Q: The target is a HIT domain-containing protein from Erysipelothrix.

Target sequence: MTLFQKIIDREIPAYIIYEDEFTLAFLDITQATPGHTLVIPKTPTTSFMSADTKTLAHVQSAAQIVAKRLQERLNVQDFNIISNSGPLAGQTVFHYHVHIIPRYSDKDLIIEHGSHADAIESIYQKISTNPK

Starting minibinder: SEIERRMEAFAAGLEPNARALAEYYLFYIVLEVRRAKKAEAEGGKSPKEAREARRKAEKYFRYLKKYLAEEEVENPEELYALVEEHMQ

In silico complex, binder last:
Amino acid sequence: MTLFQKIIDREIPAYIIYEDEFTLAFLDITQATPGHTLVIPKTPTTSFMSADTKTLAHVQSAAQIVAKRLQERLNVQDFNIISNSGPLAGQTVFHYHVHIIPRYSDKDLIIEHGSHADAIESIYQKISTNPK
Amino acid sequence: SEIERRMEAFAAGLEPNARALAEYYLFYIVLEVRRAKKAEAEGGKSPKEAREARRKAEKYFRYLKKYLAEEEVENPEELYALVEEHMQ
């Protein structure tokens, strides 16, 4: 049983800001930026990769409602909407969740990445349904 | 504080599920202890608030111990001693 299931069951408190039949949204305790929120389904599933389409729809719909409220209440226009799937991607709680991270400047959240643009054609050939 | 940093360091060394549980419960324990000490320092003007905050910190500490035992965390006594010291 994960931390998020315990929050759903009310075994531990959370700063809950939205709830409906299928989803729960609460503040992330790290507050990577002010207003950093998690949106989770009440039905346990490990990640984005394992969630069924109804669960994906419920979570994304709730995430939009929450982001629009944050936009109004915190006077912020820009957001990262992120779901980490698997430990290499930074997932630490294996219950599907979407981060809503309000952005207040271009330096308040740093994402570092490499580049593999020179491999784009070979990547396309591996993954396309019509590569030839 | 140094005690808080040591609690955070212990939690950071745990396996992912245990780490998530420890960090979350420690957050609330620290929050409630701060509330209690602030209420106590105000000359006892808020004794009900101080008692309630300490009751919550004790509850969260009981849950922390329960769930780290379920996760079979090794040598949790070091963390528990730090929490007890912090709660004084």
């Amino acid at each position: 049983m994960t931390l998020f299931q315990k929050i759903i069951d009310r075994e531990i408190p959370a700063y809950i800001i939205y709830e409906d039949e299928f989803t729960l949204a609460f503040l992330d305790i790290t507050q990577a930026t002010p207003g950093h929120t998690l949106v989770i389904p009440k039905t346990p599933t490990t990640s984005f990769m394992s969630a069924d389409t109804k669960t994906l729809a419920h979570v994304q719909s709730a995430a939009q409602i929450v982001a629009k409220r944050l936009q109004e209440r915190l006077n912020v226009q820009d957001f990262n909407i992120i779901s980490n799937s698997g430990p290499l991607a930074g997932q630490t709680v294996f219950h599907y969740h979407v981060h809503i991270i309000p952005r207040y400047s271009d330096k308040d959240l740093i994402i570092e990445h490499g580049s593999h643009a020179d491999a784009i054609e070979s990547i396309y050939q591996k993954i396309s349904t019509n590569p030839k | 504080s140094e005690i808080e940093r040591r609690m955070e360091a212990f939690a950071a060394g745990l396996e992912p599920n245990a780490r998530a549980l420890a960090e979350y419960y420690l957050f609330y324990i620290v929050l409630e202890v701060r509330r209690a000490k602030k209420a106590e320092a105000e000359g006892g003007k808020s004794p009900k608030e101080a008692r309630e905050a300490r009751r919550k910190a004790e509850k969260y500490f009981r849950y922390l111990k329960k769930y780290l035992a379920e996760e079979e965390v090794e040598n949790p006594e070091e963390l528990y001693a730090l929490v007890e010291e912090h709660m004084q």

A: Structures and binding effects alike are computed by a model, not measured.

Q: What do the binder mutations E23L, Y28M and Y67Q do?

A: Computed binding goes down. Binder Tyr28 lies against target Ile12, Pro13 and Tyr15 and hydrogen-bonds to the Pro13 backbone, whereas Met28 meets only Ile29. Gln67 loses tyrosine's contacts with target Lys6 and Glu11, and Leu23 has no lasting partner. The lost hydrogen bonds may contribute.

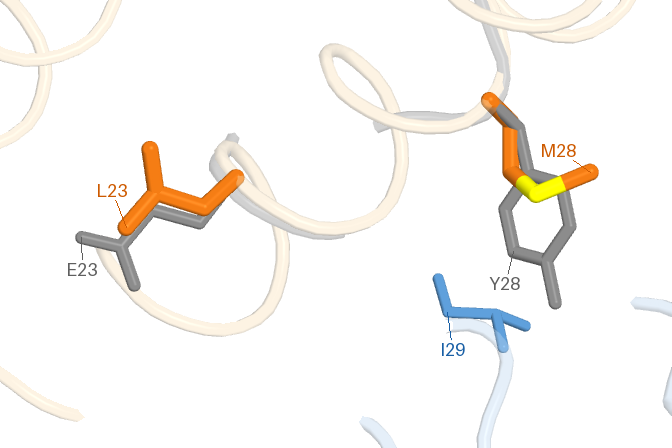
Y28M and E23L near target Ile29, with the old binder overlaid on the new pose (old side chains gray, new orange, target blue). These views use one predicted model apiece and draw its polar contacts as dashes; only those that persist from model to model count as bonds in the text.

Q: What about A20V, Y24F and Y60W?

A: Predicted affinity decreases sharply, and the binder cannot be placed reliably. In the parent sequence, Tyr24 touches target Leu3, Ile7, Ile12 and Ile29 and hydrogen-bonds to the Pro13 backbone. Phenylalanine lacks its hydroxyl, though added bulk at 20 or 60 could also matter.

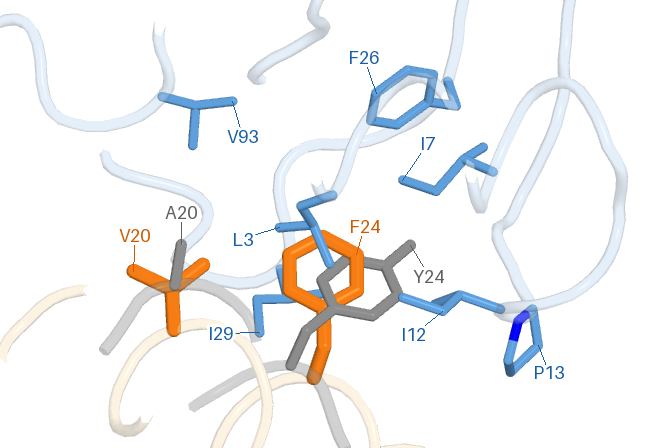
Y24F and A20V with target Leu3, Pro13 and Val93.

Q: And Y24M, L31Y and Y63K?

A: The modelled interaction gets much weaker, leaving the new contacts uncertain. Methionine cannot donate a side-chain hydrogen bond as binder Tyr24 can. The replaced Leu31 and Tyr63 only graze target Tyr15 and Glu11, respectively.

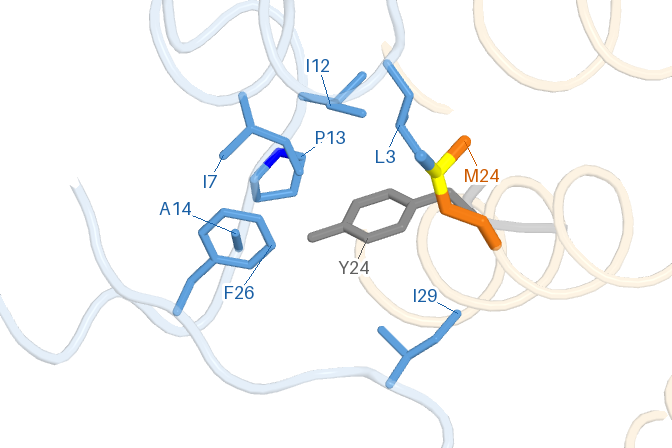
Y24M with target Leu3, Ile12 and Pro13.

Q: How do A20L, Y25F and F27I fare?

A: This variant is inferior by the score. It alters binder Tyr25 and Phe27, which rest on target Ile12 and Ile29, respectively, but without a dependable structure the cause stays open.

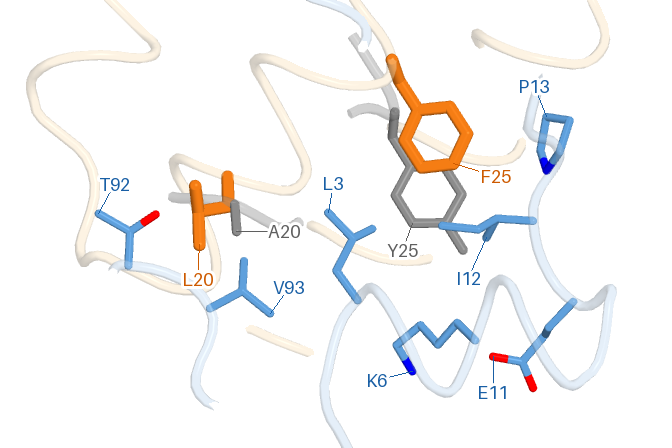
Y25F and A20L with target Leu3, Ile12 and Val93.

Q: What happens with A20W, F27V and Y28V?

A: Computed binding goes down steeply, and no clear arrangement emerges. Short valines probably cannot cover target Ile29 and the Pro13 loop as the binder's aromatic rings do, and they suit helices poorly.

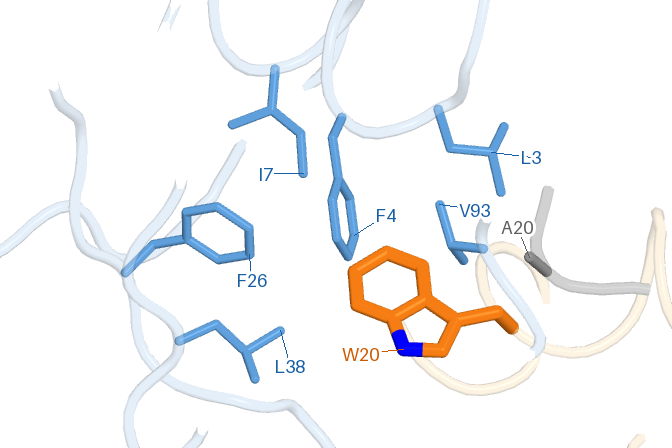
A20W with target Leu3, Phe4 and Val93.

Q: And with A20F, Y28L and Y67Q?

A: Predicted affinity is about unchanged, so the parent sequence stays. Leu28 still touches target Pro13, without the hydrogen bond, while Phe20 and Gln67 make only glancing contacts. New packing of binder Phe27 on target Tyr15 and binder Tyr63 on target Ile12 may compensate.

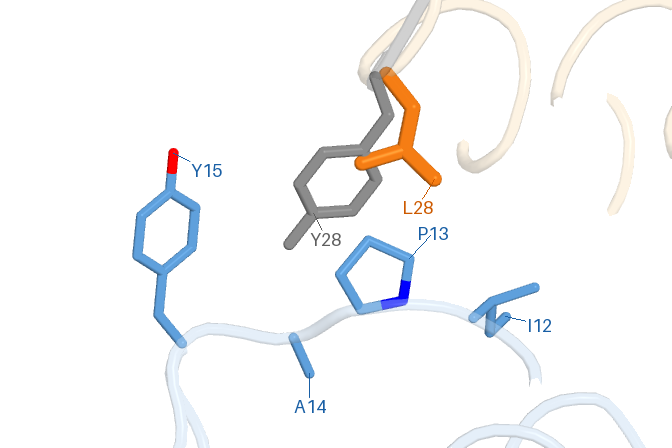
Y28L with target Ile12, Pro13 and Tyr15.

Q: What comes of E23M, Y24I and L31W?

A: The variant is far inferior by the score, and its placement is uncertain. Isoleucine branches near the backbone and has no polar tip, so it may fit poorly where binder Tyr24 bonds to target Pro13.

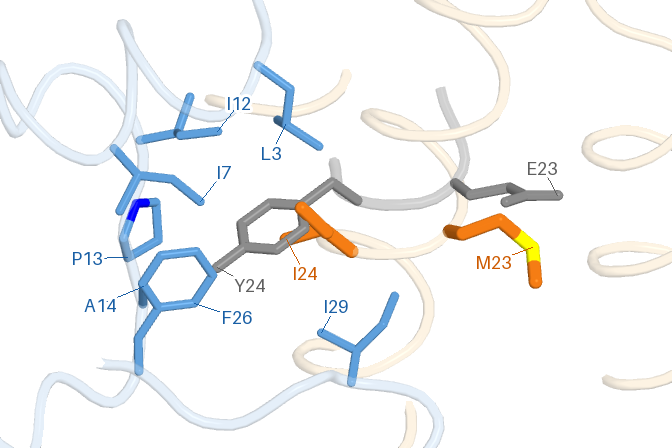
Y24I and E23M with target Pro13 and Ile29.

Q: How about Y24F, F27G and Y67L?

A: Predicted affinity decreases greatly, with no trustworthy complex. The mutations remove the binder's hydrogen-bond donors to target Pro13 and Glu11, along with the Phe27 ring against target Ile29. Any of these losses could contribute.

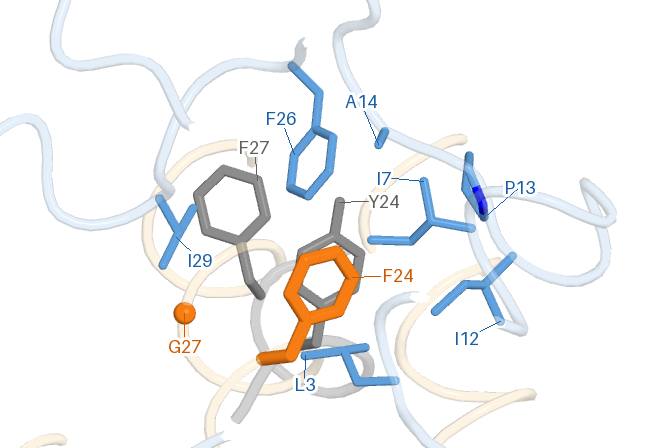
Y24F and F27G with target Pro13 and Ile29.

Q: What do P16L, Y24V and Y25K give?

A: They give a much weaker modelled interaction and unresolved contacts. Valine lacks the reach of binder Tyr24, and Lys25 would bring a charge toward the target's nonpolar Ile12.

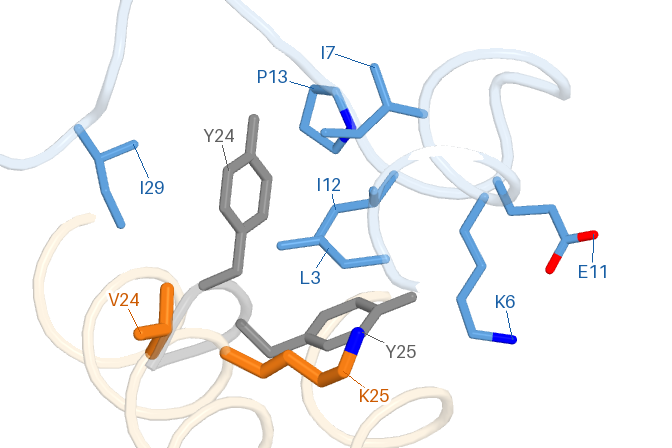
Y24V and Y25K overlaid on the parent sequence's pose, with target Ile12 and Pro13.

Q: And Y24Q, Y28F and Y63T?

A: Computed binding goes up greatly, and this becomes the parent sequence. Gln24 keeps the hydrogen bond to target Pro13 and the packing on Leu3 and Ile12. Phe28 gives up its hydrogen bond but lies along target Pro13, Ala14 and Tyr15, while Thr63 makes no persistent contact. Binder Tyr25 gains a bond to the target's Glu11 backbone, and binder Ala20 settles against target Leu3. The helix may sit more snugly, though no single mutation can be credited.

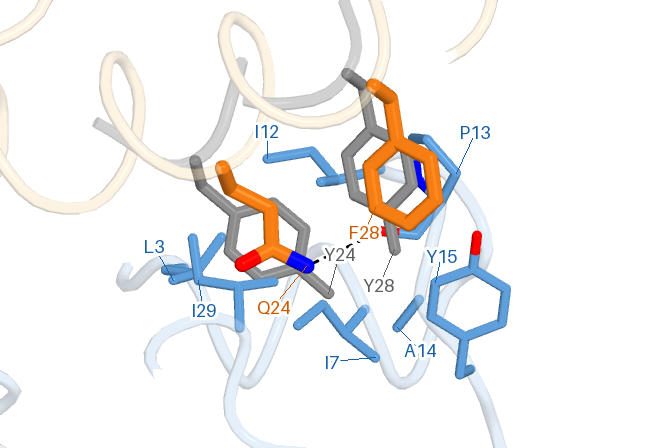
Y24Q and Y28F with target Leu3, Pro13, Ala14 and Tyr15.

Q: What follows from L21V, E23I and Q24V?

A: Predicted affinity decreases markedly, and the binding geometry is unclear. Val24 cannot keep glutamine's bond to target Pro13, and Val21 may fall short of target Leu3 and Lys6.

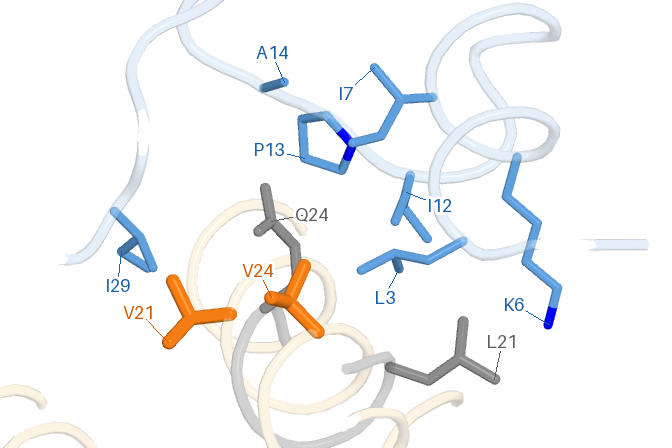
Q24V and L21V with target Leu3, Lys6 and Pro13.

Q: What about P16V, R19V and Q24M?

A: Computed binding goes far down, without a credible bound structure. Binder Pro16 and Arg19 have little contact to lose, so suspicion falls on replacing the Gln24 amide, though losing proline could also alter the helix.

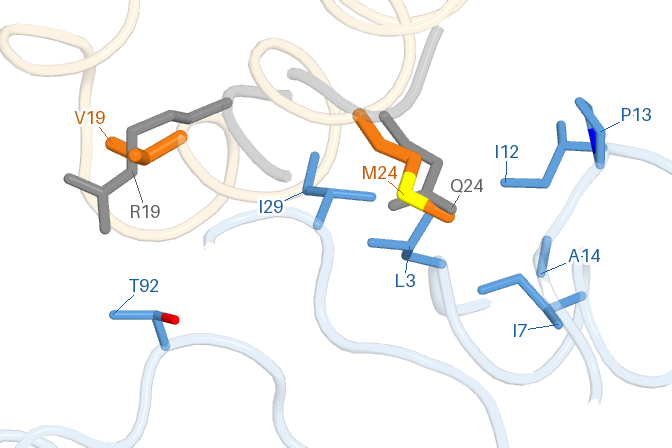
Q24M and R19V with target Pro13 and Thr92.

Q: How do P16Y, A20F and L31I compare?

A: The modelled interaction gets much weaker despite new contacts: Tyr16 with target Thr92 and Val93, Phe20 with target Phe4, and Ile31 with target Tyr15. Meanwhile, binder Leu21 leaves target Lys6, Gln24 leaves target Leu3, and Tyr67 loses its bond to target Glu11. The added bulk may disturb the central fit.

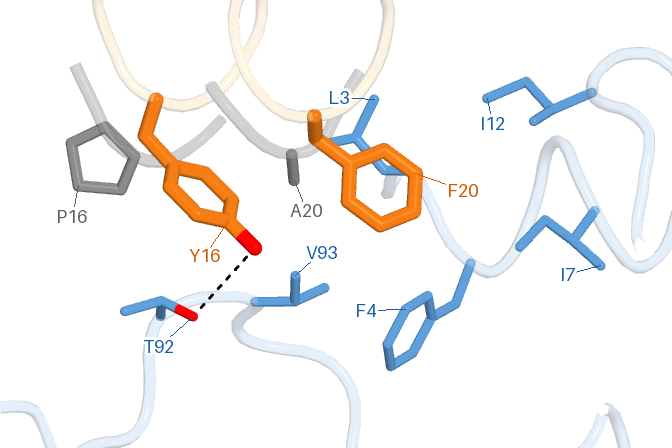
A20F and P16Y with target Leu3, Phe4, Thr92 and Val93.

Q: And Q24G, Y25M and Y67D?

A: Computed binding holds roughly level, and the parent sequence is kept. Gly24 and Met25 lose the hydrogen bonds to the target backbone, though Met25 still covers target Ile12 and Pro13. New salt bridges from binder Asp67 and Glu70 to target Lys6 may offset the losses.

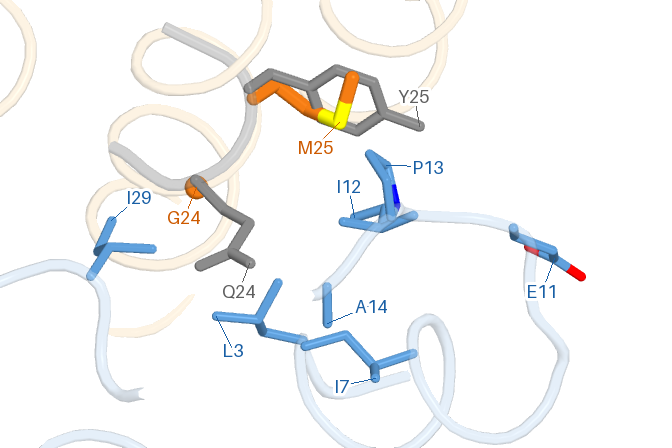
Q24G and Y25M with target Glu11, Ile12 and Pro13.

Q: What happens with P16S, Q24I and F27I?

A: By the score, this variant is far inferior, and its contacts cannot be assigned. Losing the amide that bonds to target Pro13, or the ring against target Tyr15 and Ile29, is a plausible cause.

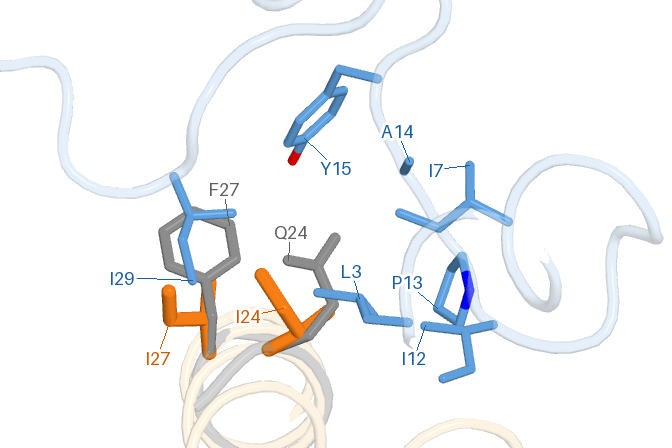
Q24I and F27I overlaid on the parent sequence's pose, with target Pro13, Tyr15 and Ile29.

Q: And with N17M, E23L and Q24F?

A: Predicted affinity decreases steeply, with no settled placement. Binder Asn17 and Glu23 only skim the target, so the likelier problem is again a hydrophobic side chain at 24 that cannot bond to the target backbone.

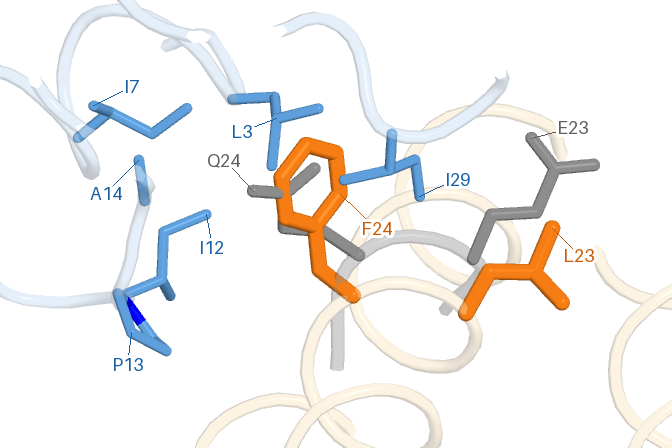
Q24F and E23L with target Pro13 and Ile29.

Q: What do R51K, T63N and Y67D do?

A: The modelled interaction gets stronger, and all three enter the parent sequence. Asp67 trades tyrosine's contacts with target Glu11 and Ile12 for a salt bridge to Lys6. That pairing may outweigh binder Tyr25 losing its hold on target Glu11 and Pro13. Asn63 only brushes target Glu11, and Lys51 has no stable partner on the target.

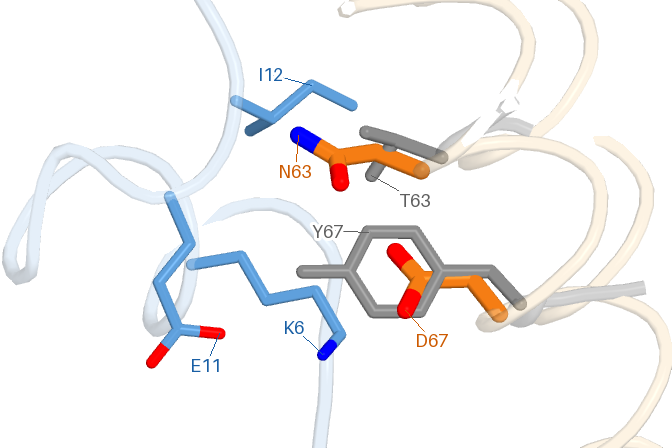
Y67D and T63N with target Lys6, Glu11 and Ile12.

Q: How about Y25L, N63T and D67N?

A: Predicted affinity increases, making this the parent sequence. Leu25 retains the nonpolar contact with target Ile12, and Thr63 remains peripheral. Asn67 hydrogen-bonds to target Lys6 while binder Glu70 takes over the salt bridge, a combination that may suit the lysine well.

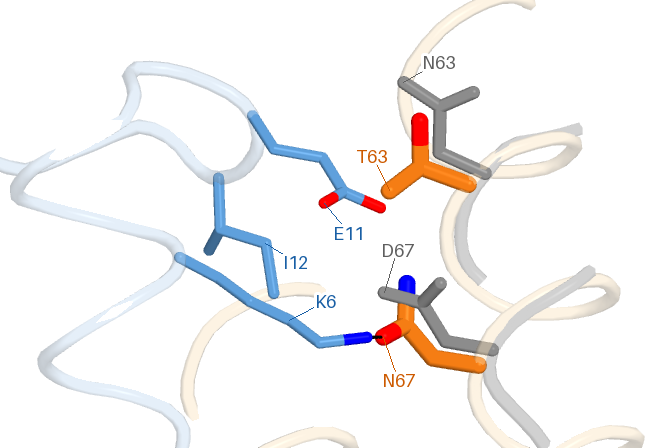
D67N and N63T with target Lys6, Glu11 and Ile12.

Q: Which design ranks highest overall?

A: That last variant does, and it is far superior to the start by the score. It carries Y24Q, Y25L, Y28F, R51K, Y63T and Y67N, and its interface is confidently predicted.

Its sequence is: SEIERRMEAFAAGLEPNARALAEQLLFFIVLEVRRAKKAEAEGGKSPKEAKEARRKAEKYFRTLKKNLAEEEVENPEELYALVEEHMQ

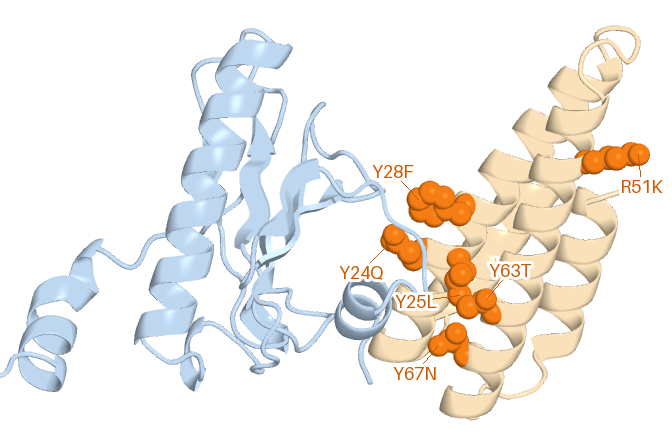
The final complex, with the target pale blue, the binder pale orange and side chains that differ from the start as orange spheres.

Q: What does this target want from a binder?

A: The predictions favor nonpolar packing from the binder's second helix: Ala20 and Leu21 on target Leu3, Leu25 on target Ile12, Phe27 on target Tyr15 and Ile29, and Phe28 along target Pro13 to Tyr15. Amid these, binder Gln24 supplies a hydrogen bond to the target's Pro13 backbone. From the third helix, they favor Tyr60 against that proline and polar partners for the target's charges: Asn67 and Glu70 for Lys6, and Lys66 for Glu11.

They disfavor phenylalanine, methionine, isoleucine or valine at binder position 24, although glycine is tolerated in one combination. Every variant lacking Phe27 also ranks lower, and extra bulk at 20 brings no predicted gain. Because the mutations come in groups, each of these preferences remains an inference.